# Designing a minibinder against a T9SS domain protein

How can a helical binder cover a surface that mixes greasy patches with charged and polar groups? This site, on a T9SS C-terminal target domain-containing protein from Hymenobacter rubripertinctus, spans strands, a helix and loops, and any polar group buried there needs a partner to replace the water it loses.

Target sequence: MGRTVQVPGCQGYYFTVYPNPAQEEVTVASQSAAARLTEARTTVASDFDVTLYNGQGKALRQGRSQNGQLRLNLRGLRPGLYQIRARQGNKWENHQLQITQ

Starting binder, 92 residues: SNNNSSSMSVEDFHNRMVRLLAKDKDAFRQLEAAAKAGDDDRGFEVLRRLAKKYGLSPRETRENIQFLRMALSPEEQKALFKVMLRKAKKLQ

A model of the two together, with the target as the first chain:
Amino acid sequence: MGRTVQVPGCQGYYFTVYPNPAQEEVTVASQSAAARLTEARTTVASDFDVTLYNGQGKALRQGRSQNGQLRLNLRGLRPGLYQIRARQGNKWENHQLQITQ
Amino acid sequence: SNNNSSSMSVEDFHNRMVRLLAKDKDAFRQLEAAAKAGDDDRGFEVLRRLAKKYGLSPRETRENIQFLRMALSPEEQKALFKVMLRKAKKLQ
Repeated sequence: MGRTVQVPGCQGYYFTVYPNPAQEEVTVASQSAAARLTEARTTVASDFDVTLYNGQGKALRQGRSQNGQLRLNLRGLRPGLYQIRARQGNKWENHQLQITQ
Repeated sequence: SNNNSSSMSVEDFHNRMVRLLAKDKDAFRQLEAAAKAGDDDRGFEVLRRLAKKYGLSPRETRENIQFLRMALSPEEQKALFKVMLRKAKKLQ
């Protein structure tokens, strides 16, 4: 368990970030993309936005998912501790990401 | 862009597994047996071996299986296998 999550009202993970630590890329995927495959829920997987921040809050990378997943390129970033913010409508989470070389 | 390379999404992985289960009767029976036993680890092992047998990327297979195990409860994992078997049966 290497992530910090903030969710208004209800505690839970809406996104998964892996690998952590990461080297050249990291994947962010929505819980709803997996749950849809079980047919246990009727929720349609919606795409989401991701921003990677350094320790000073500067946005360094961003992207929008396709099919509930996004791979971010980490090449050119120095090793260290970063923050990933994933947002889908009114839902959002922050995840700490350790980048290694 | 970089994010649109030939990487296999979890939905793509699921659909590929269903198609392979439809044509590989031994894998179908193995997954059916695991599902009847309620043995989620055995179910994912069948999928891993099936993916390997048909030449899917080992890395992408491992990452998708890992994501499914992390994102789904044990109850949802059992539901996933039942859905795969049902869809594969319709394709036979």

All structures and effects here come from computed comparisons, not measurements. Mutations are always in the binder, and each variant is compared with its parent, the best design so far.

## The fourth and fifth helices

Should Arg59 to Lys, at a fourth-helix residue salt-bridged to target Glu25, count as a predicted gain of binding? No, the prediction is about neutral, and the parent stays. Lysine keeps the charge, but its contacts cannot be placed reliably.

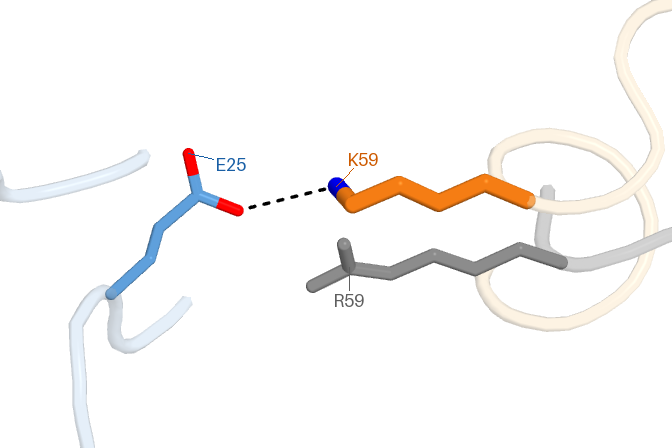
Arg59 to Lys near target Glu25, with the old side chain gray, the new one orange and target residues blue. Dashes in these pictures mark polar contacts in a single prediction; the text goes by what most predictions agree on, which may be fewer bonds.

Glu76, in the fifth helix, pairs with target Arg41, so should Glu76 to Gln be a priority to make? There is no particular reason: predicted binding is essentially unchanged, and the parent stays. The variant's pose is uncertain, but the result suggests this salt bridge is dispensable.

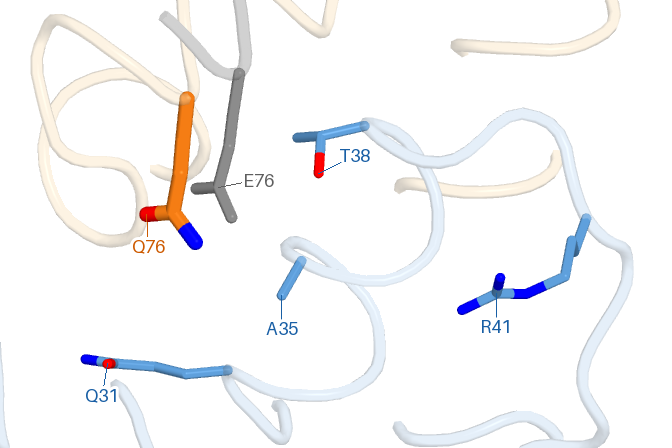
Glu76 to Gln, with target Gln31, Ala35, Thr38 and Arg41.

How would Phe67 to Arg change modelled engagement, given that this fourth-helix ring rests on target Thr16, Tyr18, Ala29 and Ala34? It weakens engagement and is discarded. No dependable pose emerges, though a charge plausibly suits this uncharged patch poorly.

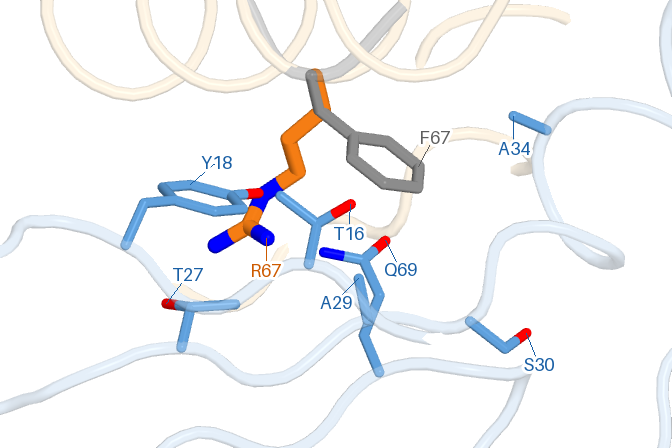
Phe67 to Arg, laid onto the parent's pose, with target residues including Thr16, Tyr18, Ala29 and Ala34.

## The first helix and the central strands

Loop residue Ser9 grazes target Gln69, while Val10, in the first helix, contacts target Leu37 and Gln69 and makes a backbone hydrogen bond to the latter. Which way does predicted affinity move with Ser9 to Asp plus Val10 to Leu? Downward, so the parent stays. The pose is too uncertain to explain the loss, and neither mutation can be blamed alone.

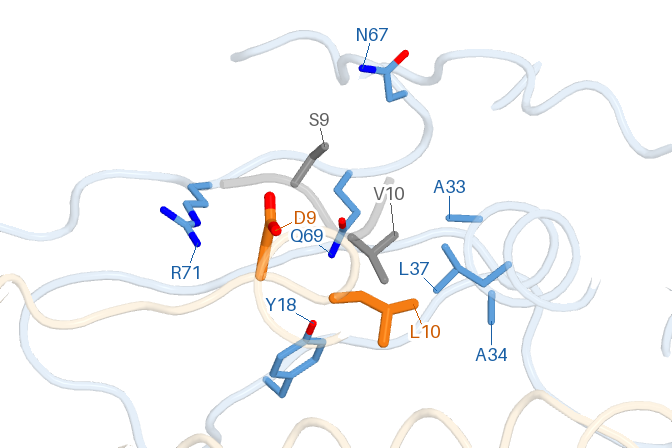
Ser9 to Asp and Val10 to Leu, with target residues including Leu37, Asn67 and Gln69.

Is Asp26 to Lys with Phe67 to Ile predicted to be better, worse or the same? Asp26, in the second helix, has no lasting target contact, whereas Phe67 covers the patch around target Tyr18. The pair is far better and becomes the parent.

Ile67 sits against target Thr27 and Ala29, while Lys26 makes no lasting contact. Binder Glu63 gains a hydrogen bond to target Thr27, and binder Gln66 and Glu11 reach target Tyr18 and Leu37, respectively. A smaller side chain may let the helix settle closer, although Lys26 could also contribute.

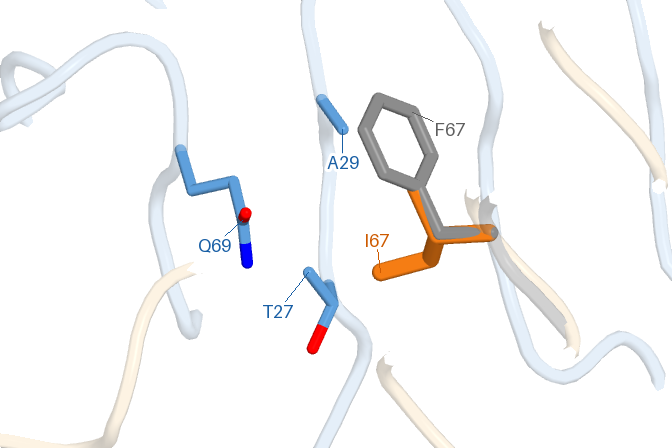
Phe67 to Ile, with the old binder laid onto the new pose, beside target Thr27, Ala29 and Gln69.

Does Val10 to Leu alone improve predicted binding, with valine still against target Leu37 and Gln69? Yes, and it is carried forward. Leu10 keeps the backbone bond and now meets target Ala34, and the backbone of binder Met8 bonds to target Arg71. Leucine's longer reach may seat this segment better, despite lost salt bridges from binder Arg59 and Arg86 to target Glu25 and Glu39.

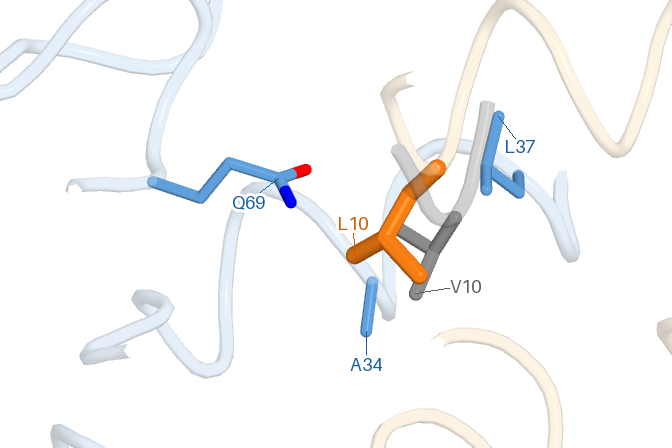
Val10 to Leu, with target Ala34, Leu37 and Gln69.

Met70, in the fourth helix, lies on target Thr16 and Tyr18. Is Met70 to Trp a predicted gain-of-binding variant? No, it loses heavily and is discarded. Tryptophan bonds to the backbone of target Gly12 and touches target Tyr13 through Thr16 and Gln31, but the binder shifts, losing the Met8 and Glu63 hydrogen bonds. The bulky ring apparently gains local contact at the expense of overall fit.

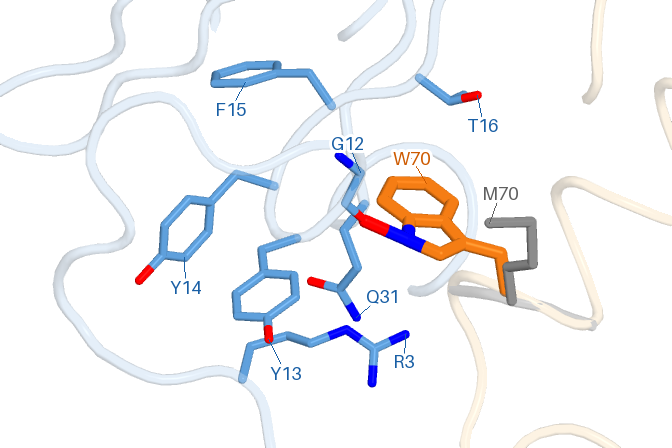
Met70 to Trp, with the old binder laid onto the new pose, near target residues including Gly12 through Thr16 and Gln31.

Should Glu11 to Met with Arg62 to Trp be prioritized, when first-helix Glu11 pairs with target Arg36 and fourth-helix Arg62 only brushes target Tyr18? No, predicted binding falls sharply, and the parent stays. Met11 trades the salt bridge for contact with target Leu37, and Trp62 still only skims Tyr18. The lost charge pair is a plausible cause, but an exposed tryptophan could also cost.

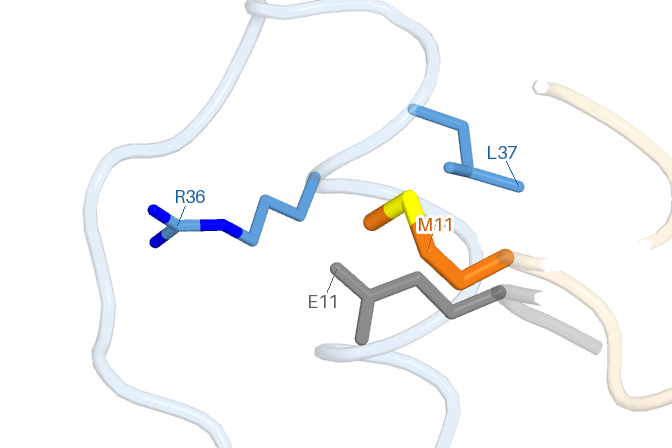
Glu11 to Met, with target Arg36 and Leu37.

Glu63, in the fourth helix, touches target Tyr18, hydrogen-bonds to Thr27 and pairs with Arg71, while lying near the target's like-charged Glu25. How would Glu63 to Ile change modelled engagement? It strengthens engagement, giving a new parent. Ile63 nestles against all of those residues but Glu25, which regains its salt bridge with binder Arg59. Nonpolar packing and relief from repulsion probably outweigh the lost polar bonds.

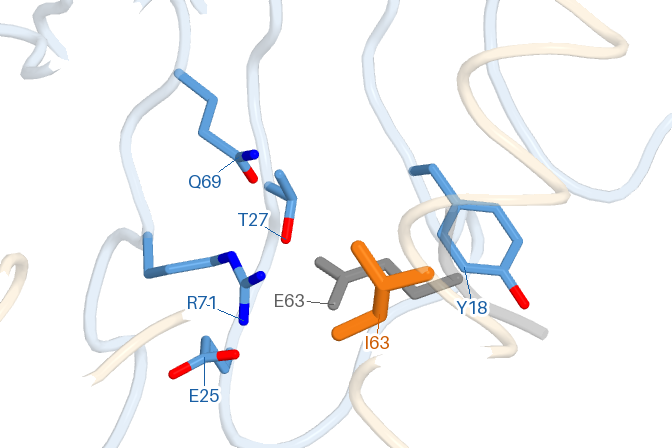
Glu63 to Ile, with target Tyr18, Glu25, Thr27, Gln69 and Arg71.

## The edges of the interface

Which way does predicted affinity move with Ser9 to Asp plus Glu76 to Gln, where serine grazes target Asn67 and Gln69 and glutamate pairs with target Arg41? Upward, and both are kept. Asp9 rests on Gln69 and hydrogen-bonds to Asn67, which also gains a bond from binder Glu11. Gln76 only brushes the target's helix.

The new bonds may explain the gain, but neither mutation is isolated in this parent. Asp9 and Leu10, unfavorable together in the starting design, now coexist, suggesting that context matters.

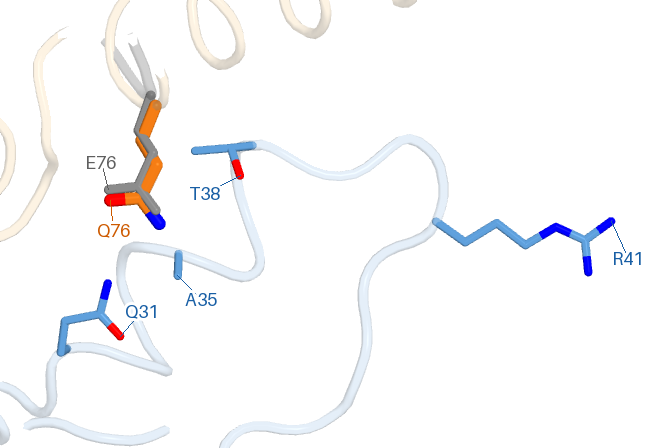
Glu76 to Gln, with target Gln31, Ala35, Thr38 and Arg41.

Val83, in the fifth helix, leans on target Thr38 and Glu39. Is Val83 to Ala predicted to be better, worse or the same? About the same, so the parent stays. Alanine retains the Thr38 contact and binder Leu68 reaches target Ala34, so valine's extra bulk seems to matter little.

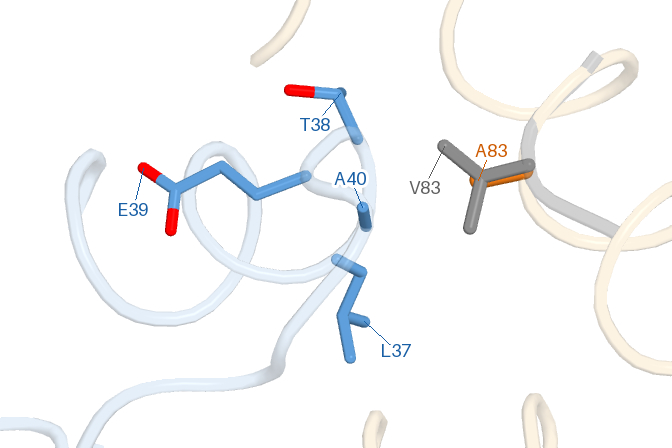
Val83 to Ala, with target Leu37, Thr38, Glu39 and Ala40.

## The strand face and its flanks

Does Ile67 to Ser, replacing the side chain against target Thr27 and Ala29, improve predicted binding? No, it makes it much worse and is discarded. Ser67 hydrogen-bonds to target Tyr18 instead, and binder Ile63 stops packing against that ring. The new bonds apparently cannot repay the lost nonpolar cover.

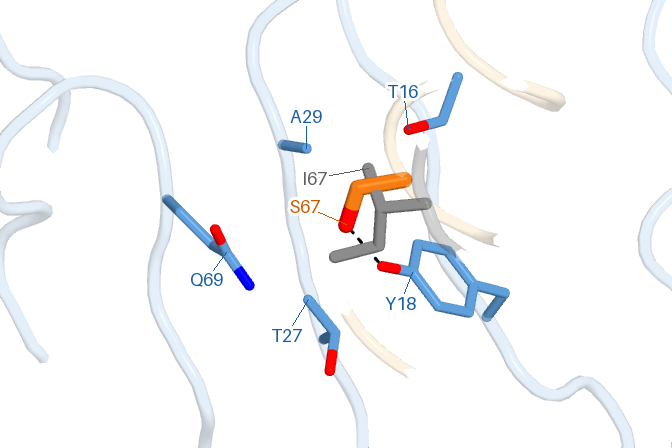
Ile67 to Ser, with target Thr16, Tyr18, Thr27, Ala29 and Gln69.

Should Ile67 to Val, at the same contact with target Thr27 and Ala29, count as a predicted gain? No, it is roughly neutral, and isoleucine stays. Valine touches the patch only lightly, yet its branched, nonpolar shape seems sufficient.

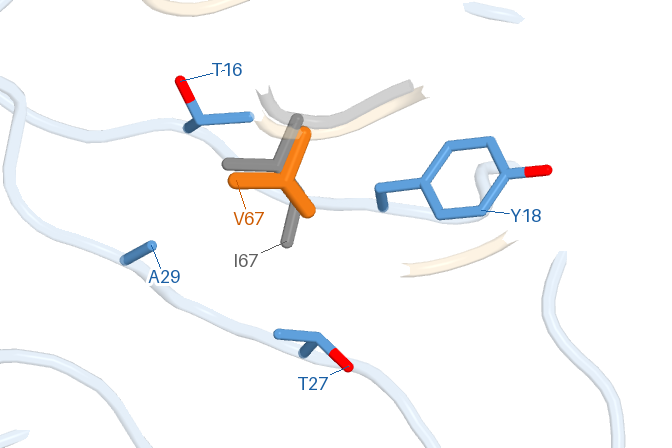
Ile67 to Val, with target Thr16, Tyr18, Thr27 and Ala29.

Loop residue Met8 bonds through its backbone to target Arg71, and Glu11 engages target Arg36 and Asn67. Does Met8 to Ser with Glu11 to Asp deserve priority? No, predicted binding drops steeply, and the parent stays.

Asp11 keeps both partners, but Ser8 gives up the backbone bond and lies against target Asn67 and Gln69. Binder Asp9 switches from Asn67 to Arg71, which loses contact with binder Ile63. This rearrangement may be the cost, and either mutation could drive it.

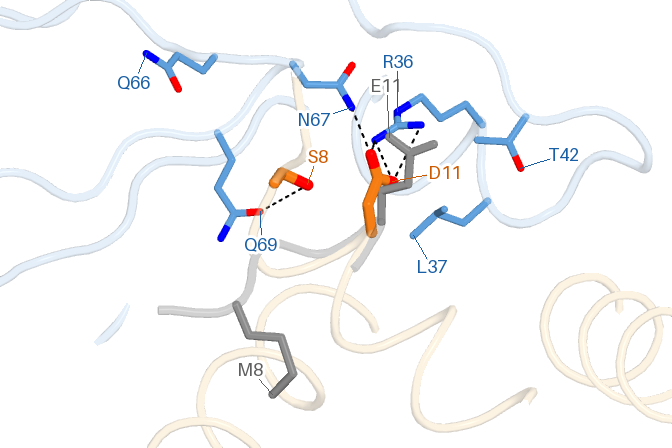
Met8 to Ser and Glu11 to Asp, with target residues including Arg36, Asn67 and Gln69.

How would Arg59 to Lys with Ile67 to Phe alter modelled engagement, given that Arg59 pairs with target Glu25 and Ile67 covers target Thr27 and Ala29? It weakens engagement greatly and is discarded. No reliable pose is found. Since Lys59 was neutral earlier, the ring is the likelier cause, though the parent has since changed.

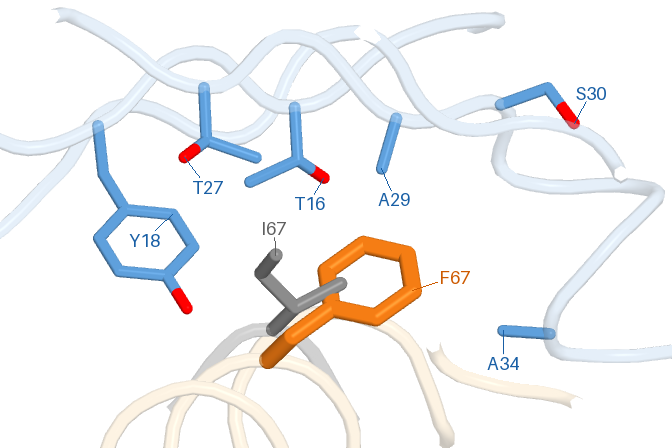
Ile67 to Phe, with target residues including Tyr18, Thr27 and Ala29.

In the fifth helix, Val83 contacts target Thr38 and Glu39, and Arg86 rests on target Ala40. Where does predicted affinity go with Val83 to Leu plus Arg86 to Pro? Far downward, so the parent stays. Leu83 keeps valine's partners, but Pro86 has no lasting contact, and binder Ile63 loses target Arg71. Proline may disrupt the helix, although leucine is not tested alone.

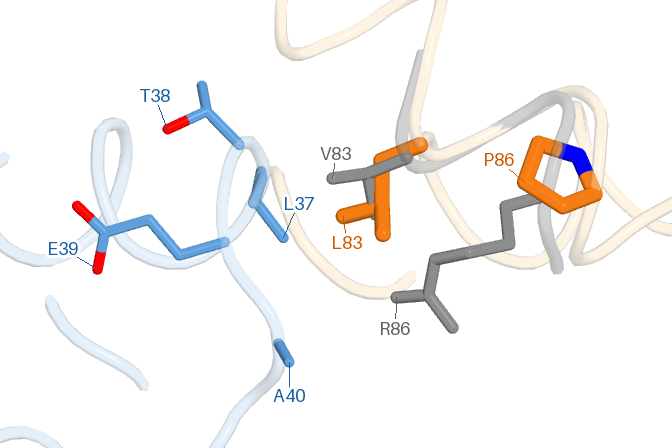
Val83 to Leu and Arg86 to Pro, with target Leu37 through Ala40.

## What this target wants

The best design carries Asp9, Leu10, Lys26, Ile63, Ile67 and Gln76. It is predicted to bind far better than the start, with a confidently modelled interface.

Its sequence: SNNNSSSMDLEDFHNRMVRLLAKDKKAFRQLEAAAKAGDDDRGFEVLRRLAKKYGLSPRETRINIQILRMALSPEQQKALFKVMLRKAKKLQ

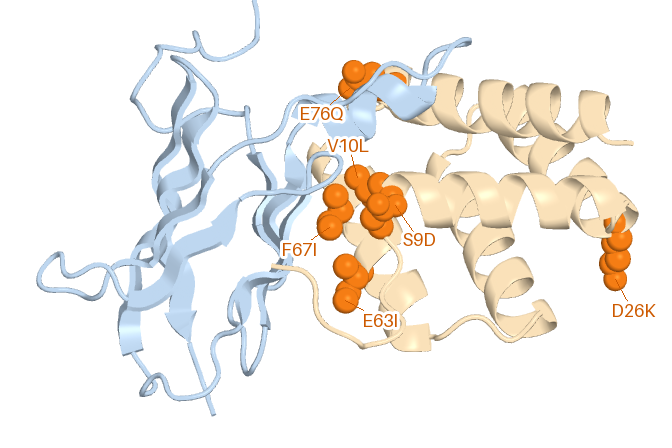
The final complex, with the target pale blue, the binder pale orange and the side chains that differ from the start as orange spheres.

The predictions favor moderately sized nonpolar side chains over the target's strands around Thr16, Tyr18, Thr27 and Ala29: isoleucine at binder position 63, isoleucine or valine at 67, and methionine rather than tryptophan at 70. They also favor leucine at 10, against the target's helix at Ala34.

Around that core, the preferred model uses binder Asp9 and Glu11 to engage target Asn67, Glu11 to pair with target Arg36, and the Met8 backbone to hold target Arg71, though these contributions are not isolated. Binder positions 59, 76 and 83 appear more tolerant.

The predictions argue against serine, arginine and probably phenylalanine at binder position 67, and against an acid at 63 beside target Glu25. With less certainty, they also disfavor changing Met8 or Glu11 and placing proline in the fifth helix.